A leucine on a helix of the target, a GIY-YIG domain-containing protein from an unclassified Thiomonas, lies at the centre of this binding site. Methionine, tyrosine and phenylalanine side chains from a 90-residue helical minibinder gather around it.

Target sequence: MHSMQIEATWSNPVYLRKCKPGGLIYELDLNELPTEPGVYVFCRTHGQKISPIYIGETLNLRSRIKSHLNSLPLMRAIENAATGKRLLIYCTVKAGSDAKAKKHVKVIEKALILHAQGEGHILFNKKGTKLPTDEISFTGNRTSEAIAPRSMFIKKALT

Starting binder sequence: MDELEEEFMELAFLIQEGRSSRVRRRALRRLREFARRYPRDFLRKIRKYGAFFEKRRREYLEAKENGEDPSISPEDLELLEFVAEFARRN

Co-folded model of the target and the binder:
Amino acid sequence: MHSMQIEATWSNPVYLRKCKPGGLIYELDLNELPTEPGVYVFCRTHGQKISPIYIGETLNLRSRIKSHLNSLPLMRAIENAATGKRLLIYCTVKAGSDAKAKKHVKVIEKALILHAQGEGHILFNKKGTKLPTDEISFTGNRTSEAIAPRSMFIKKALT
Amino acid sequence: MDELEEEFMELAFLIQEGRSSRVRRRALRRLREFARRYPRDFLRKIRKYGAFFEKRRREYLEAKENGEDPSISPEDLELLEFVAEFARRN
């Protein structure tokens, strides 16, 4: 079995600014975003905790985020998250072709979604669509939790 | 959020982010039915959130004029046109 190696570089956070009532909900400086392929995470912060809200992939980060800023259901979901600052963080993908980049961003997105869910985060991604994974839920105790977390995810495609 | 707003938002999300044309098309049909069934509530929602629909429509037109891919599905475009016509007629 040959494993794929994917390289991705994380950005610094880009903070969302709340708009005045009657317009859009959030804005940000789109010039801070590259036009490259990548995976992005809308988050909120409170103190030292950073919680993901929505994770997505694209071949053009600037274009996709611009489209999201005028997506009513997504911006409302981000607004309705718990208290804290809203931010965007993203990673860019180095690939030799659009076909390769398209594959890599999908793999990264899936991995980030599975990781966030395994950490107990509730993503807006899950609303309205089902992820192609099986979830194992354990009922246990302090001893069993030293062995395994209460929830684990595994790819479907296996028997 | 009340039940009607939650349904409106779910349908809008499926139209904009649905994974297949079938999912997006079904959601659009359900949204048209929502508008027929609750016309006052629908009008209130599209006016309350008018800036989103106008901005999204404006960006589509600008991308197309510049020869760029607007990255908006046909179903999403139909939603934008439906919203604009509904608001104009009511």
């Amino acid at each position: 079995m040959h494993s794929m190696q994917i390289e991705a570089t994380w950005s610094n956070p880009v903070y969302l600014r709340k708009c005045k009532p009657g317009g859009l909900i959030y804005e940000l400086d789109l010039n801070e975003l590259p036009t490259e392929p990548g995976v992005y995470v809308f988050c909120r912060t409170h103190g030292q905790k950073i919680s993901p809200i929505y994770i997505g992939e694209t071949l053009n980060l600037r274009s996709r985020i611009k489209s999201h800023l005028n997506s009513l259901p997504l911006m409302r979901a981000i607004e309705n998250a718990a208290t804290g600052k809203r931010l965007l963080i993203y990673c860019t993908v180095k690939a030799g072709s659009d076909a390769k980049a398209k594959k890599h961003v999908k793999v990264i997105e899936k991995a980030l979604i599975l990781h966030a869910q395994g950490e107990g985060h509730i993503l807006f991604n899950k609303k309205g669509t089902k992820l192609p994974t099986d979830e194992i839920s354990f009922t246990g105790n302090r001893t069993s939790e030293a062995i395994a977390p209460r929830s684990m995810f595994i790819k479907k495609a296996l028997t | 959020m009340d039940e009607l707003e939650e349904e409106f938002m779910e349908l809008a999300f499926l139209i904009q982010e649905g994974r297949s044309s079938r999912v997006r098309r079904r959601a659009l049909r359900r949204l048209r039915e929502f508008a027929r069934r609750y016309p006052r509530d629908f009008l209130r929602k599209i006016r309350k959130y008018g800036a989103f629909f106008e901005k999204r429509r404006r960006e589509y037109l600008e991308a197309k004029e510049n020869g760029e891919d607007p990255s908006i599905s046909p179903e999403d475009l139909e939603l934008l046109e439906f919203v604009a016509e509904f608001a104009r007629r009511n």

That leucine is target L72. Binder helix 1 runs past the target's P73, R76 and R64, while helix 3 faces L24, I25 and the stretch from K66 to L72. Every structure here, and every gain, loss or tie in binding, is a computed estimate and not a measurement. Each step is compared with the parent sequence, the best design up to that point. Changes always refer to binder residues.

## Step 1: F52H

With F52H, predicted binding deteriorates sharply versus the parent sequence. Binder F52, on helix 3, nestles among target L24, I25, N70, S71, L72 and M75. The variant has no reliable bound structure, but a smaller, polar ring is probably a poor match for this largely greasy pocket.

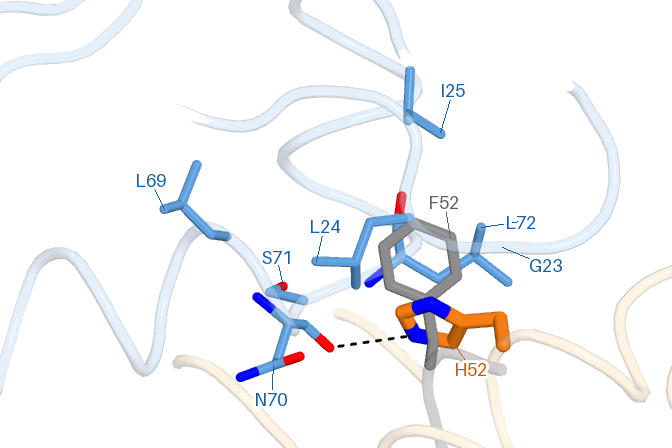
F52H beside target L24, I25, N70 and L72, with the old side chain in gray, the new one in orange and target residues in blue. Throughout, dashed lines are the polar contacts of just the one model drawn; the description keeps to bonds found in a majority of the models.

## Step 2: E17N+E59N

Owing to E17N+E59N, the modelled complex weakens greatly. In the parent, E17 on helix 1 forms a salt bridge with target R64, and E59 on helix 3 touches target K66 and hydrogen-bonds to N70. Asparagine is shorter and uncharged, so it may fall short of these partners. The variant cannot be placed with confidence, and the two effects cannot be separated.

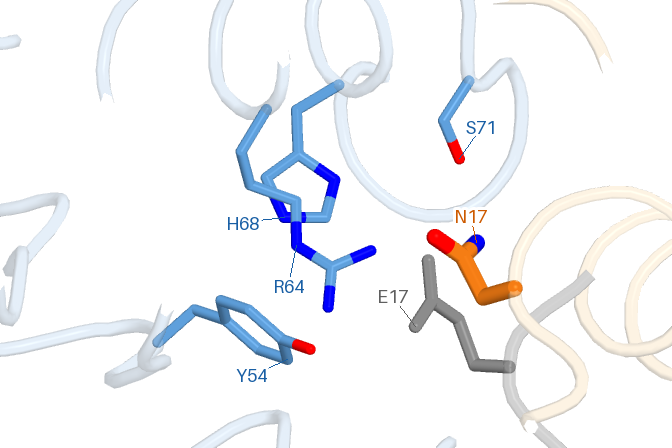
E17N with target Y54, R64, H68 and S71.

## Step 3: K55N+E59R

Where K55N+E59R is made, the binder's predicted affinity slips. Binder K55, on helix 3, lies against target L24 and N70, which asparagine may not reach. Arginine at 59 brings a positive charge near target K66. Either could hurt, though no dependable model of the complex is available to check.

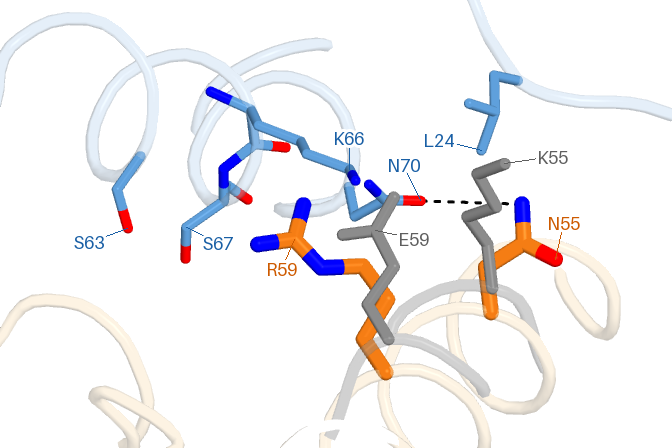
K55N and E59R with target L24, K66, S67 and N70.

## Step 4: F52Y+A84G

For predicted binding, F52Y+A84G is very harmful, and the binder's position becomes uncertain. Tyrosine adds a hydroxyl to the ring that sits by target L24 and I25, where there may be neither room nor a partner for it. Binder A84 has no lasting target contact, but glycine could loosen helix 4, so the tyrosine cannot take the blame alone.

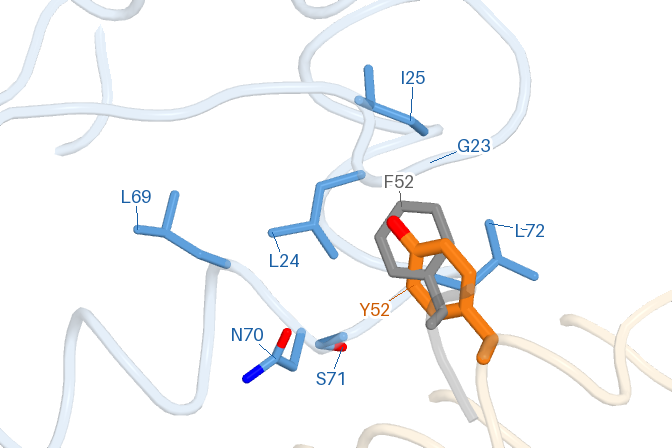
F52Y with target L24, I25, N70 and L72.

## Step 5: E5F+F13E

With E5F+F13E, computed binding falls far below that of the parent sequence. Both positions are on helix 1: E5 pairs with target R76, and F13 covers target P73 and F124. No trustworthy complex emerges. The likely trouble is that the changes remove a charge beside an arginine and put one on a nonpolar patch.

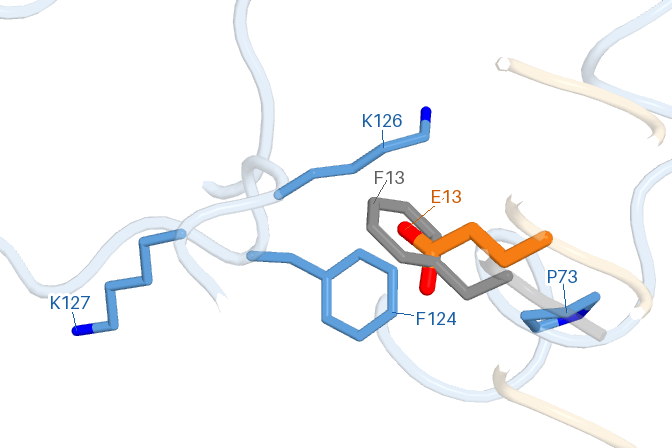
F13E with target P73, F124, K126 and K127.

## Step 6: Y49D+R56E

Owing to Y49D+R56E, the predicted complex becomes much weaker. On helix 3, Y49 rests against target L72 and R76 and hydrogen-bonds to the latter, while R56 hydrogen-bonds to target S67 and N70. Aspartate lacks the ring's broad surface, and glutamate cannot donate hydrogen bonds as arginine does. These explanations are inferred from the parent, since the variant finds no convincing binding mode.

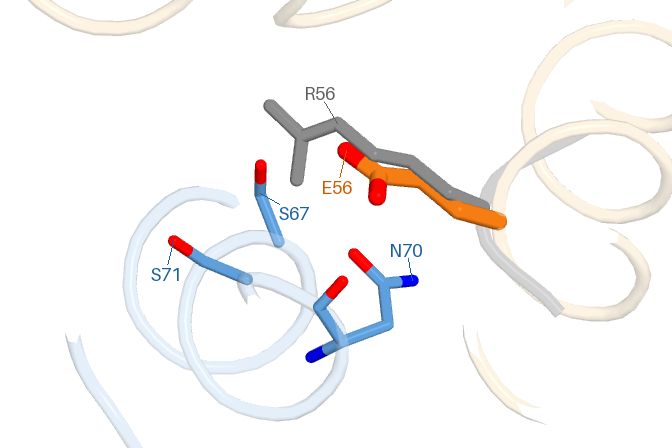
R56E, laid onto the earlier design's pose, with target S67, N70 and S71.

## Step 7: E59F

Where E59F is made, predicted affinity is essentially preserved. The hydrogen bond to target N70 goes, and the ring instead lies across K66, S67 and N70. Elsewhere, binder E17 gains hydrogen bonds to target H68 and S71, while binder A51 loses touch with G23. The gains and losses seem to cancel, suggesting that position 59 does not need an acid. The parent sequence stays the same.

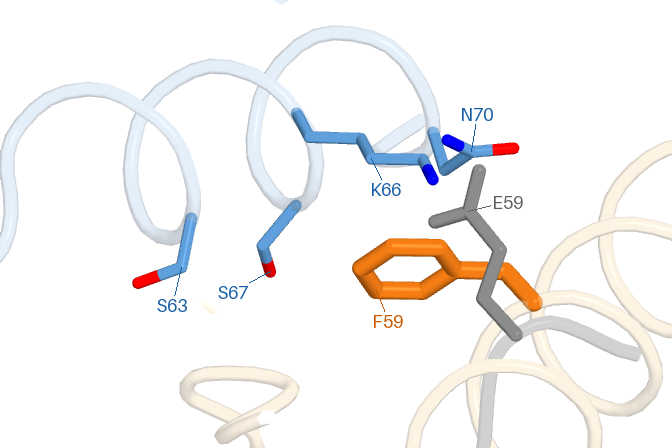
E59F with target S63, K66, S67 and N70.

## Step 8: A51E+R56D

For binding to the target, A51E+R56D is predicted to be very damaging. Binder A51, on helix 3, sits close to target G23, where a larger, charged side chain may be hard to fit. Aspartate at 56 removes the hydrogen-bond donor for target S67 and N70. The bound arrangement is unresolved, and although both variants with an acid at 56 fare badly, each carries a second change.

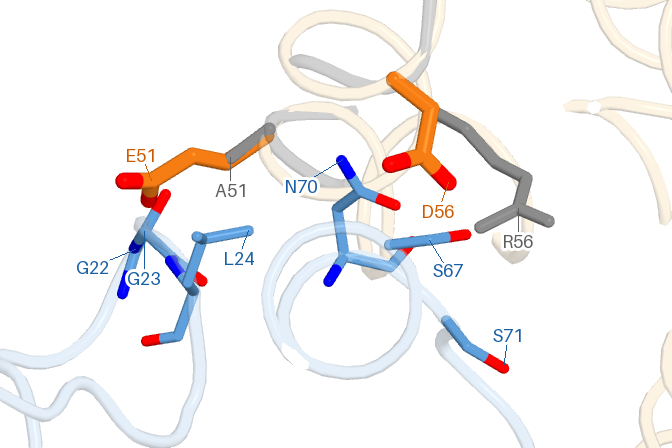
A51E and R56D, laid onto the earlier design's pose, with target G22, G23, S67 and N70.

## Step 9: F13Y+F53Y

With F13Y+F53Y, predicted binding drops steeply, leaving no credible docked structure. Binder F13 contacts target P73 and F124, and F53 on helix 3 contacts target L72. Each ring gains only a hydroxyl, but burying that group without a hydrogen-bond partner is costly, which may be the problem at either position.

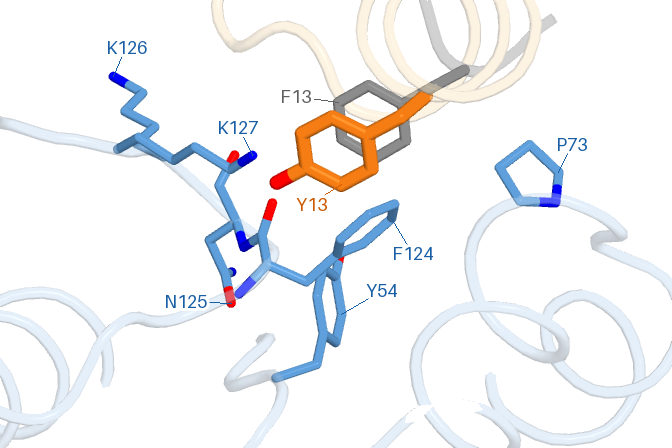
F13Y with target Y54, P73, F124 and K127.

## Step 10: S71Y

Owing to S71Y, the modelled complex strengthens greatly. Binder S71, distinct from the target's own S71, sits in a loop and only grazes target S63. Tyrosine reaches much farther, laying its ring against target S63 and R64 and hydrogen-bonding to T58. Binder E6 also gains a salt bridge with target K127, and F13 meets target Y54.

The ring appears to extend the interface over surface that serine left unused. Because this change is made alone, the gain can be credited to it, and the variant becomes the parent sequence.

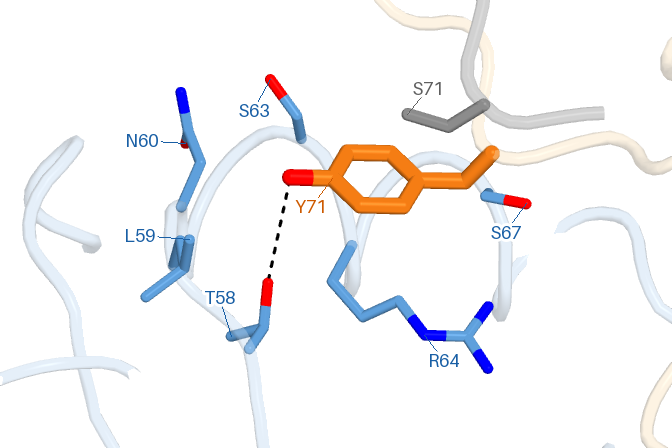
S71Y with target T58, N60, S63 and R64.

## Step 11: F52M

Where F52M is made, expected affinity holds about steady. Methionine keeps the contacts with target L24, I25, N70, L72 and M75, giving up S71, and the bridge from binder E6 to target K127 disappears. A flexible, nonpolar chain can evidently stand in for the ring, so this pocket seems to ask for hydrophobic bulk more than aromaticity. The parent keeps F52.

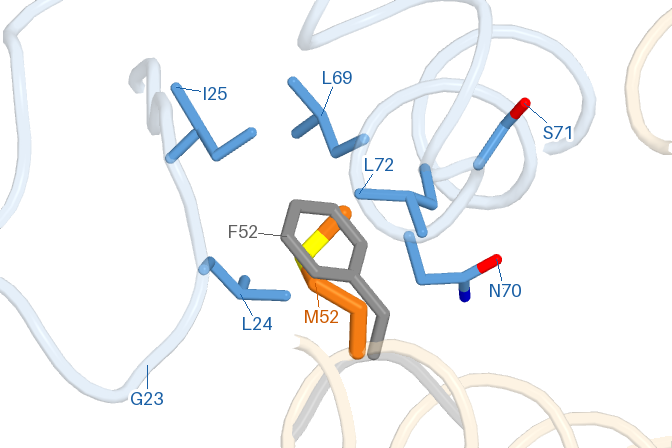
F52M with target L24, I25, N70 and L72.

## Step 12: E5Q+E6Y

For computed binding, E5Q+E6Y is highly detrimental. In the parent, both helix 1 glutamates form salt bridges with target R76, and E6 also reaches K127. Now Q5 just brushes R76 and Y6 has no consistent partner. Binder F13 also loses target Y54, and R56 its bond to the backbone of target S67. Since the K127 bridge vanished harmlessly in step 11, the loss of negative charge around R76 is the likelier cause.

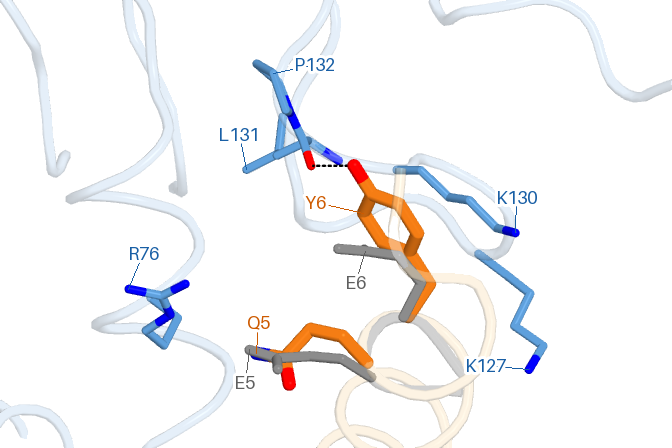
E5Q and E6Y with target R76, K127 and K130.

## Step 13: M9L+F52H

With M9L+F52H, predicted binding is far poorer than the parent's. On helix 1, L9 keeps methionine's contacts with target L72 and R76 but not P73. H52 stays in the pocket and even hydrogen-bonds to the backbone of target I25 and N70. Histidine alone was damaging in step 1, which makes it the main suspect: those bonds may not repay the cost of burying a polar ring.

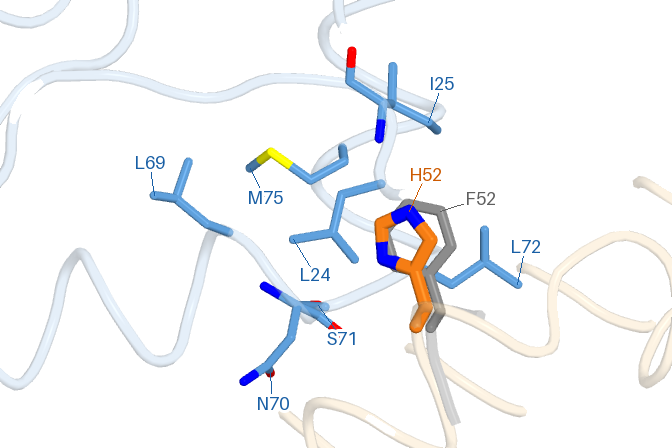
F52H with target L24, I25, N70, L72 and M75.

## Step 14: M9L+Q16E

Owing to M9L+Q16E, the predicted complex grows stronger. L9 again touches target L72 and R76. Farther along helix 1, E16 retains glutamine's hydrogen bond to target S71 and its contact with P73, and now also presses against S71. Binder Y71 gains a hydrogen bond to target S63, while R56 loses bonds to target N70 and the S67 backbone.

A charged acceptor may suit the serine better, but neither change is tested alone. Both enter the parent sequence, and leucine's presence here supports blaming histidine in step 13.

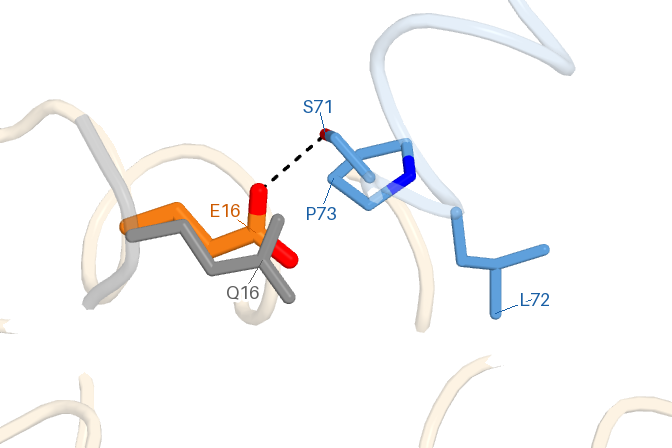
Q16E with target S71, L72 and P73.

## Step 15: E59F+L79A

Where E59F+L79A is made, modelled affinity climbs. F59 trades a salt bridge with target K66 and a hydrogen bond to N70 for a ring spread over K66, S67 and N70. Position 79, on helix 4, has no persistent target contact as leucine or alanine. Binder A51 shifts from target G23 to G22, and K55 from N70 toward G23.

E59F was neutral in step 7, so the gain may depend on L79A or on the changes adopted since; the contacts do not settle it. Both changes are carried forward.

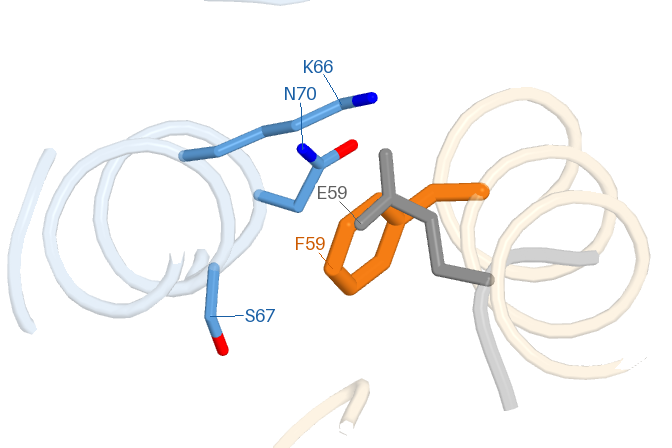
E59F with target K66, S67 and N70.

## Step 16: E17M+Y71F

For predicted binding, E17M+Y71F is severely harmful. M17 gives up the salt bridge with target R64 and leans on H68 and L74 instead. F71 keeps the ring contacts with target S63, R64 and S67 but cannot hydrogen-bond to S63. Nonpolar contact apparently does not replace these polar links, though their shares of the loss are unknown. Neither change is kept.

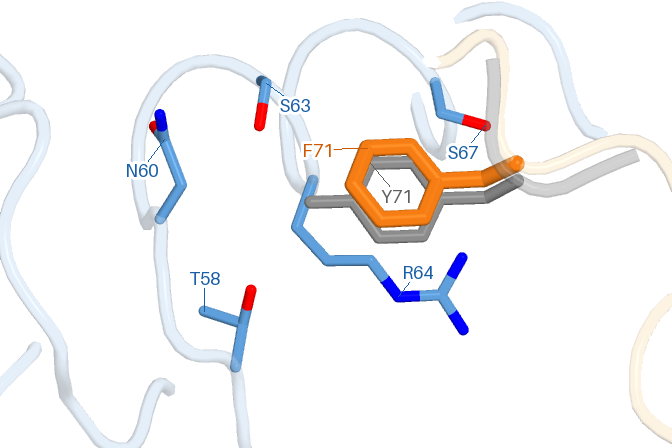
Y71F with target T58, S63, R64 and S67.

## The resulting binder

The best design is the one from step 15, carrying M9L+Q16E+E59F+S71Y+L79A. It is predicted to bind far better than the starting binder, with a confidently modelled interface.

Final sequence: MDELEEEFLELAFLIEEGRSSRVRRRALRRLREFARRYPRDFLRKIRKYGAFFEKRRRFYLEAKENGEDPYISPEDLEALEFVAEFARRN

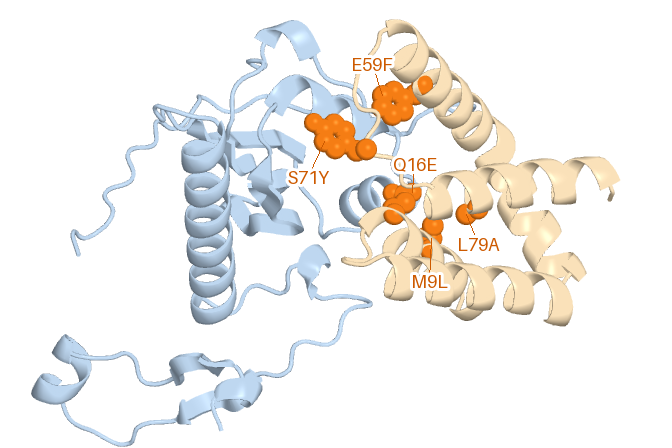
The whole final complex, with the target in pale blue, the binder in pale orange and side chains that differ from the start as orange spheres.

## What this target wants

The predictions favor a hydrophobic centre around target L72, supplied by binder L9, Y49, F52 and F53, with F13 covering target P73 and F124. Position 52 accepts phenylalanine or methionine, but fares badly with histidine. The clearest single gain comes from tyrosine at binder 71, whose ring and hydroxyl both engage the surface around target S63 and R64.

Around that centre, the models favor glutamates at binder 5 and 6 near target R76, at 17 facing R64 and at 16 facing S71. Position 59 accommodates phenylalanine over target K66, S67 and N70, and the preferred designs keep A51 small and retain K55 and R56.

The predictions argue against adding polar groups at 13, 52 or 53, putting acids at 49, 51 or 56, and removing the charges that face target R64 and R76. Most of these warnings come from paired changes, so they are less certain for any one position.